A minibinder against a YCII-related protein from Suillus

We start with a helical minibinder of 94 residues, which rests its second, third and fourth helices on a largely helical surface of its target, a YCII-related domain-containing protein from Suillus. Every structure and outcome here is computed, not measured.

Here is the target: MSSTPSLSKFVVWAPDYADEGALQRRLAVRPAHLENIKKLVSQGILRLGGGFMTPESVDAAAGDKKFLGSCIIYEGENIDDVRKLVEEDVYYKNDVWDKEKLVVLPIALATALPPVPS

And here is the starting binder: SFDEAVKEFLKKLPPDKAKKVKEVVDSWKKYGENDLDVESVEDAIMMAKLFKKDPKAMAKFFGLSLEEIAVLAKLFEKLVEENKERYEEAKRRR

Computed backbone of the complex, before any changes:
Amino acid sequence: MSSTPSLSKFVVWAPDYADEGALQRRLAVRPAHLENIKKLVSQGILRLGGGFMTPESVDAAAGDKKFLGSCIIYEGENIDDVRKLVEEDVYYKNDVWDKEKLVVLPIALATALPPVPS
Amino acid sequence: SFDEAVKEFLKKLPPDKAKKVKEVVDSWKKYGENDLDVESVEDAIMMAKLFKKDPKAMAKFFGLSLEEIAVLAKLFEKLVEENKERYEEAKRRR
Repeated sequence: MSSTPSLSKFVVWAPDYADEGALQRRLAVRPAHLENIKKLVSQGILRLGGGFMTPESVDAAAGDKKFLGSCIIYEGENIDDVRKLVEEDVYYKNDVWDKEKLVVLPIALATALPPVPS
Repeated sequence: SFDEAVKEFLKKLPPDKAKKVKEVVDSWKKYGENDLDVESVEDAIMMAKLFKKDPKAMAKFFGLSLEEIAVLAKLFEKLVEENKERYEEAKRRR
């Protein structure tokens, strides 16, 4: 085990493409995306994640929610490791996330994150 | 059955088209086998609706003709129907 710096935290803001097909692509590959998320959560790499939606979706039934993108907090040694995680995601690979609007930035948290699963 | 219908559909496709369809379908089957029965079925219902709403977008994504997409749409409808009782029971407990 090498002596390495502590991990930093990074926010990813990933709007979906605006075309009519983006939601279809998102749903088609959502099971694979959730499988990867589950793996990364268990590894303590993905600390918080979710899809952001239209305001009208708050009160909509589950099948009627309209997702606009994803927001994720990753842990990583450096920003390039986090960019690699983003690029490996099926949402990136299948043109769900708009590659031109994607934002990866370090974040200094003012509050605690959920604990890493044991 | 869904599994048998998928197998027959895949046999009719060129190998490169069949690969993408199989990857997506396999991930959906695995998702439905998890303990999230309500969410997986609700996602499948939405998927089936989207095949009808915009078949051209689905055809582009899968690299399939509109005729092939119509068959795939029916497979997702079958998936929903085979899980309908499980979904309705889980929904009542929610």

On the binder's second helix, Trp28 and Tyr31 lie against target Pro31. On the third, Met46, Met47 and Leu50 gather around target Leu27, while Asp43 pairs with target Arg30. From the fourth, Phe61 reaches a patch around target Val29. This is our first working design, and each mutant is compared with the working design of the moment.

1. We begin with p.Trp28Phe. In silico, its affinity declines relative to the working design. The binder's tryptophan touches target Pro31 and hydrogen-bonds to the backbone of target Ala28. Phenylalanine is still aromatic but has no ring NH to donate, which may be the trouble, though the mutant yields no reliable pose to check. Trp28 stays.

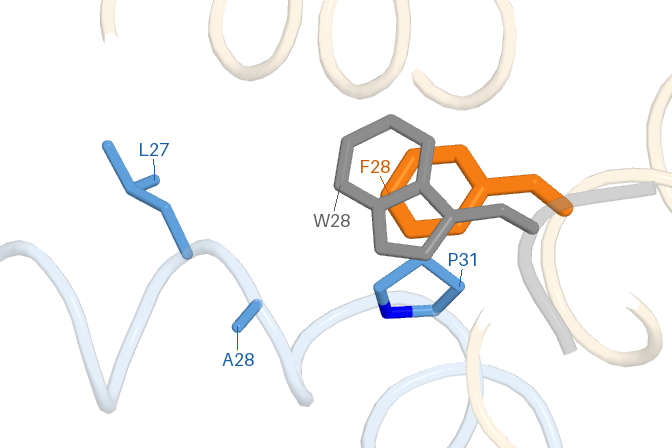
The p.Trp28Phe site, with the old side chain in gray, the new one in orange, and target Leu27, Ala28 and Pro31 in blue. The close-ups each come from a single predicted structure, whose polar contacts are dashed; the text follows the consensus of the predictions, so the two can differ.

2. Next, p.Trp28Val comes with p.Phe61Val, and this mutant is predicted to be strongly affinity-lowering. Binder Phe61 normally spreads across target Arg25, Ala28, Val29 and Asn94. There is no dependable model of the mutant complex, but valine is probably too short to replace either ring. We cannot divide the loss between the two mutations, and we keep neither.

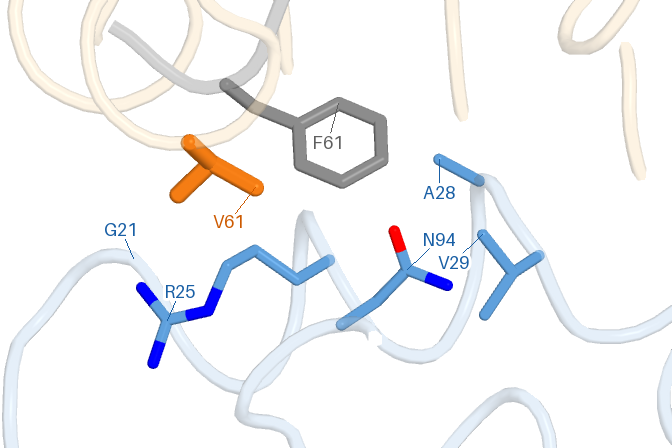
The p.Phe61Val site, laid onto the working design's pose, with target Gly21, Arg25, Ala28, Val29 and Asn94.

3. If we introduce p.Met47Val, the binder is expected to bind less strongly. From the third helix, methionine extends to target Leu27 and Ala28. Valine is shorter, branches close to the backbone and is less comfortable in a helix. Any of these could matter, since the mutant's placement is uncertain. We keep Met47.

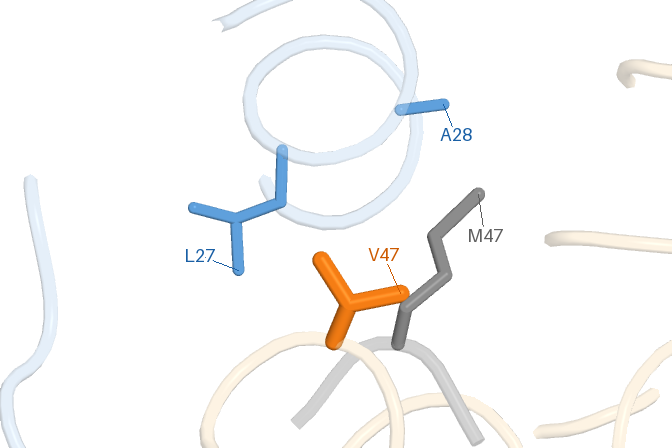
The p.Met47Val site beside target Leu27 and Ala28.

4. With p.Val24Ser and p.Met46Gly together, the modelled interface is likely worse than the working design's. Binder Val24, on the second helix, only grazes target Ala28, whereas Met46 rests on target Leu27 and Gly63. Glycine removes that side chain and may loosen the third helix, but without a trustworthy pose or separate mutants, serine could share the blame. Both are dropped.

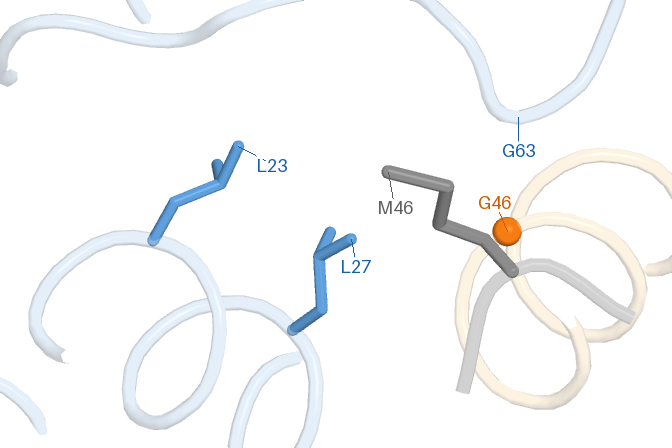
The p.Met46Gly site with target Leu23, Leu27 and Gly63.

5. Now take p.Trp28Met. Its computed affinity falls below the working design's, and no convincing pose emerges. Methionine is flexible and hydrophobic, so it might cover target Pro31, but it cannot donate tryptophan's hydrogen bond to the target backbone. Hydrophobicity alone seems insufficient here, and we keep tryptophan.

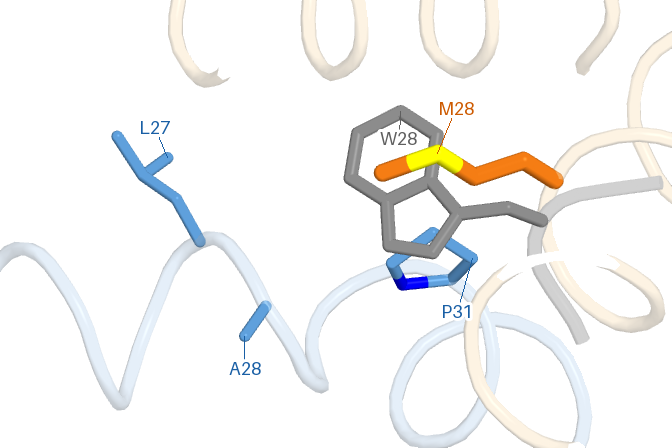
The p.Trp28Met site with target Leu27, Ala28 and Pro31.

6. At the same position, p.Trp28His is predicted to be affinity-preserving. Histidine still lies on target Pro31, and it hydrogen-bonds to the backbone of both target Leu27 and Ala28. Notice what it shares with tryptophan: a flat ring carrying an NH. Phenylalanine and methionine lack that combination, which suggests it is what this site favors. A tie leaves the working design unchanged.

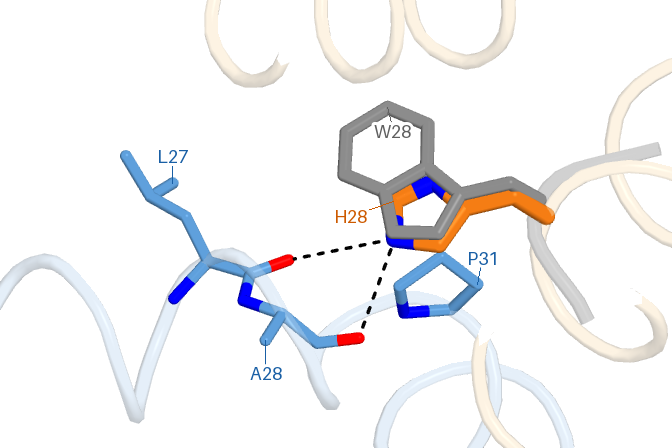
The p.Trp28His site with target Leu27, Ala28 and Pro31.

7. If we make p.Met46Phe and p.Glu81Ala, the binder is expected to bind about as strongly as before. Phenylalanine takes over methionine's contacts with target Leu27 and Gly63, so this position appears to accept another large hydrophobic group. Binder position 81, on the fifth helix, makes no lasting target contact with either side chain. Neither mutation goes forward.

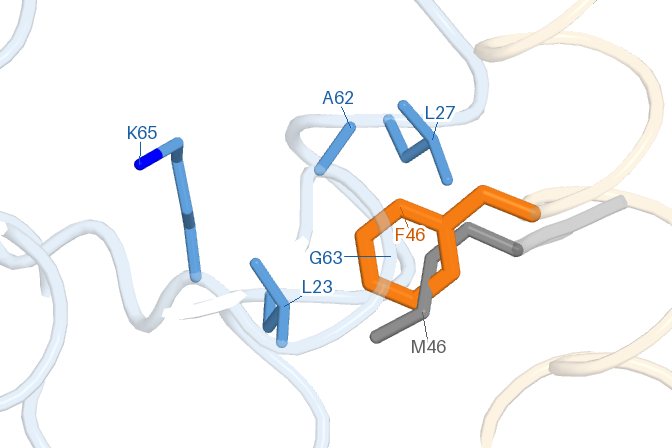
The p.Met46Phe site among target Leu23, Leu27, Ala62, Gly63 and Lys65.

8. For p.Ser27Phe with p.Met58Glu, the computed interface is likely poorer than the working design's. Binder Ser27, on the second helix, just brushes target Ala28, Pro31 and Ala32, while Met58, on the fourth, leans on target Gln24. A ring might crowd the first site, and a charge might be costly to bury at the second. No reliable pose settles the matter, and we leave both behind.

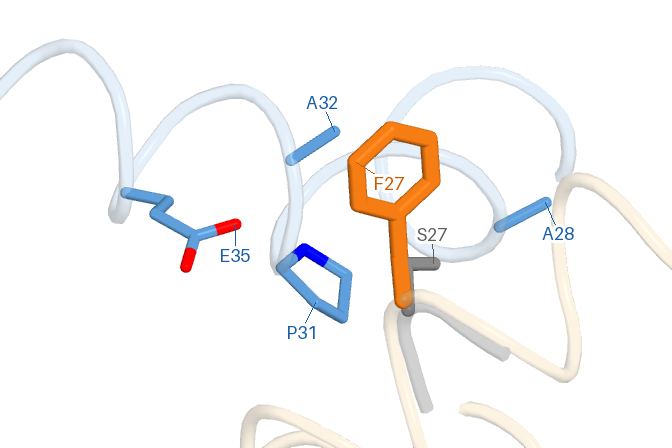
The p.Ser27Phe site with target Ala28, Pro31, Ala32 and Glu35.

9. Now we combine p.Asp43Arg and p.Phe61His. In silico, affinity drops far below the working design's. Binder Asp43 forms a salt bridge with target Arg30, so arginine would put like charges together. Histidine would also offer a smaller, more polar ring to the patch around target Val29. Either could hurt, though the mutant cannot be placed with confidence. Neither is kept.

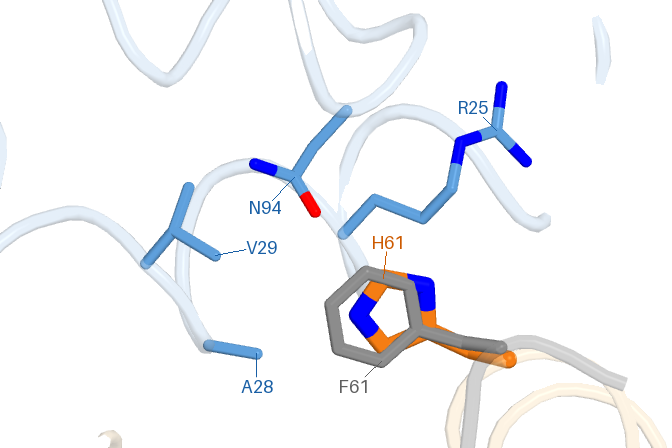
The p.Phe61His site with target Arg25, Ala28, Val29 and Asn94.

10. The pair p.Trp28Leu and p.Asp54Asn is predicted to be affinity-lowering. Leucine lacks the ring and hydrogen-bond donor that binder Trp28 offers the target. Asparagine, in a binder loop, removes a negative charge near target Glu20. Earlier mutants make leucine the natural suspect, but the pose is unresolved and the effects cannot be separated. The working design stands.

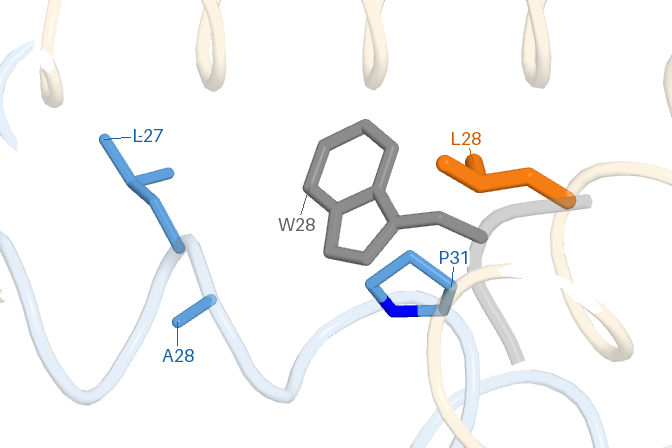
The p.Trp28Leu site with target Leu27, Ala28 and Pro31.

11. If we introduce p.Tyr31Trp, the binder is expected to hold the target less tightly. The tyrosine, on the second helix, lies across target Pro31 and Leu34. Tryptophan's broader double ring may fit that surface poorly, although we have no dependable pose to show it. Tyr31 stays.

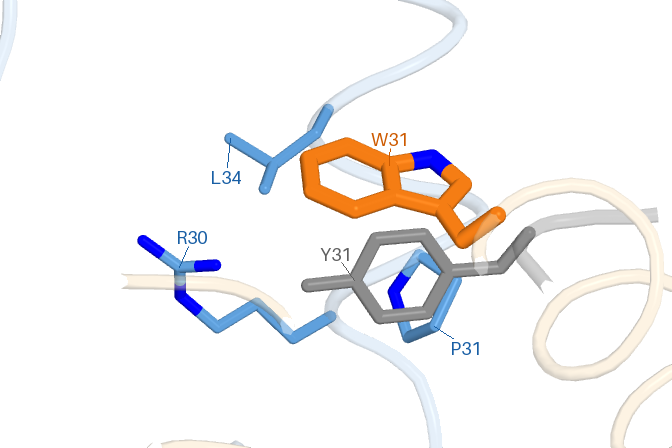
The p.Tyr31Trp site beside target Arg30, Pro31 and Leu34.

12. With p.Trp28Ala and p.Tyr31Leu, the modelled interface is likely worse than the working design's. This mutant gives up both rings that cover target Pro31, along with the donor to the backbone of target Ala28. Its placement is unclear, but the smaller side chains plausibly leave that stretch of target helix poorly covered. We take neither.

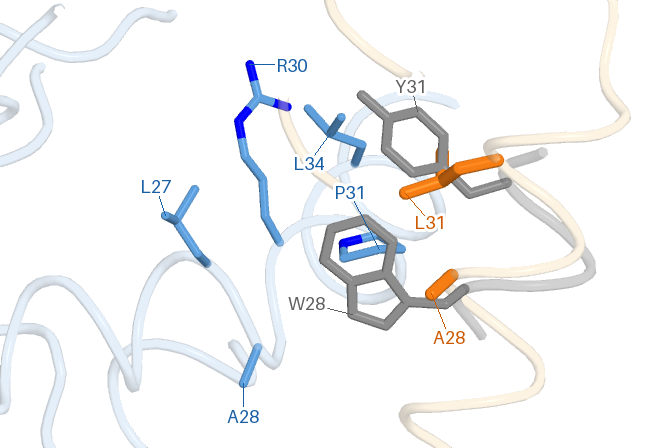
The p.Trp28Ala and p.Tyr31Leu sites, laid onto the working design's pose, with target Leu27, Ala28, Arg30, Pro31 and Leu34.

13. Now consider p.Glu81Pro. Its computed affinity improves over the working design's. Neither glutamate nor proline steadily touches the target from this spot on the fifth helix, so the contacts do not explain the gain. Proline can bend or interrupt a helix, but any indirect effect is conjecture. This mutant becomes the working design.

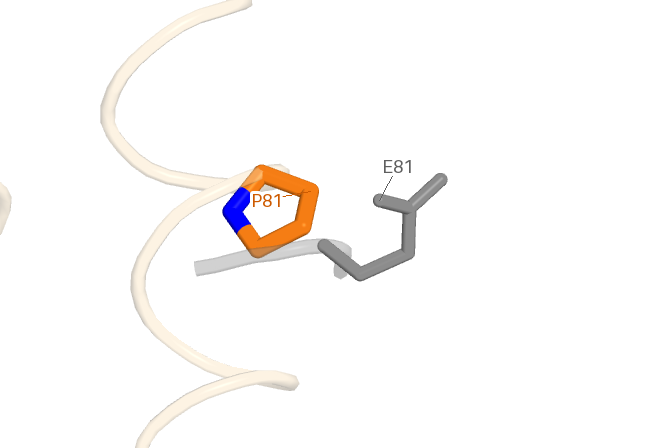
The p.Glu81Pro site, with no target residue near enough to be drawn.

14. Next, p.Leu50Ala is predicted to be strongly affinity-enhancing. Leucine, on the third helix, touches target Leu23, Gln24 and Leu27. With alanine those contacts go, and the binder's backbone at this position hydrogen-bonds to target Gln24. Perhaps leucine's bulk obstructs that bond, which would show how a side chain can touch the target and still be too large. We carry Ala50 forward alongside Pro81.

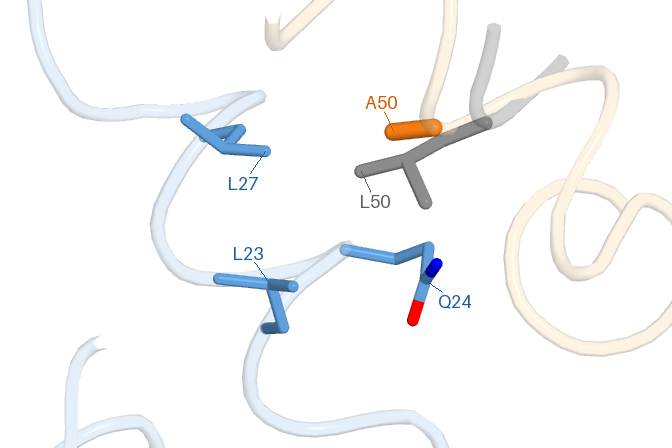
The p.Leu50Ala site with target Leu23, Gln24 and Leu27.

15. If we add p.Val38Glu and p.Asp54Asn, the binder is expected to bind more strongly. Binder Asp54 sits near the like charge of target Glu20, whereas asparagine hydrogen-bonds to that residue's backbone. Both touch target Gln24, and binder Ala50 now settles against it too. Position 38, on the binder's third helix, has no steady contact before or after. Relief of repulsion is a plausible explanation, perhaps masked earlier by p.Trp28Leu, but neither mutation is tested alone. Both join the working design.

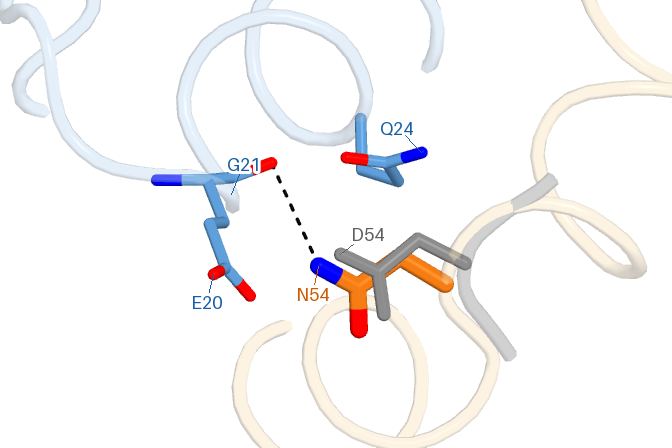
The p.Asp54Asn site with target Glu20, Gly21 and Gln24.

16. For p.Asp43Pro, the modelled interface is likely far worse than the working design's. Aspartate lies against target Arg30 and forms a salt bridge with it, while proline hardly reaches it. Binder Glu39 loses its own bridge to that arginine, possibly because proline distorts the third helix. Binder Trp28 gains a hydrogen bond to the backbone of target Ala28, and binder Met46 a contact with target Gly63, but these apparently do not compensate. Asp43 stays.

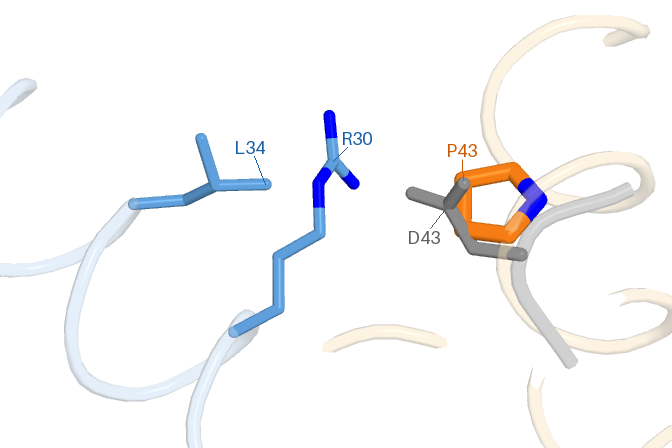
The p.Asp43Pro site beside target Arg30 and Leu34.

So the best design of the series is mutant 15, carrying p.Val38Glu, p.Leu50Ala, p.Asp54Asn and p.Glu81Pro. Its predicted binding is far better than the starting binder's, and its interface is modelled with confidence.

Here is its sequence: SFDEAVKEFLKKLPPDKAKKVKEVVDSWKKYGENDLDEESVEDAIMMAKAFKKNPKAMAKFFGLSLEEIAVLAKLFEKLVPENKERYEEAKRRR

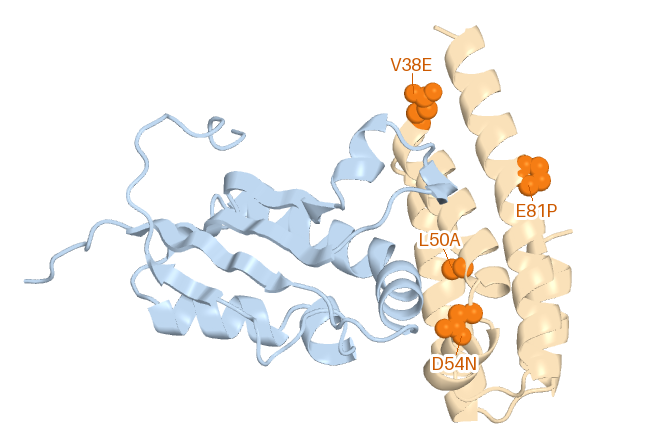
The whole final complex, with the target in pale blue, the binder in pale orange, and side chains that differ from the start as orange spheres.

What, then, does this target want? Around target Pro31, the predictions favor a ring with a hydrogen-bond donor at binder position 28, either tryptophan or histidine, and tyrosine at 31. In the best design, Trp28 bonds to the backbone of target Leu27. Beside that leucine, they favor methionine at binder position 47 and a large hydrophobic side chain at 46, with Phe61 covering the patch around target Val29.

The favored polar contacts place binder Asp43 and Glu39 opposite target Arg30, and binder Asp35 opposite target Lys38. Near target Gln24, small alanine is much preferred to leucine at binder position 50. Neutral Asn54 appears to suit the neighborhood of target Glu20, though its gain comes together with binder Glu38, and binder Pro81 is favored for reasons the contacts leave open.

The predictions argue against trimming the binder's aromatic and methionine contacts, enlarging Tyr31, or putting proline at position 43. More tentatively, since the evidence comes from paired mutations, they also discourage placing like charges opposite target Arg30 or Glu20.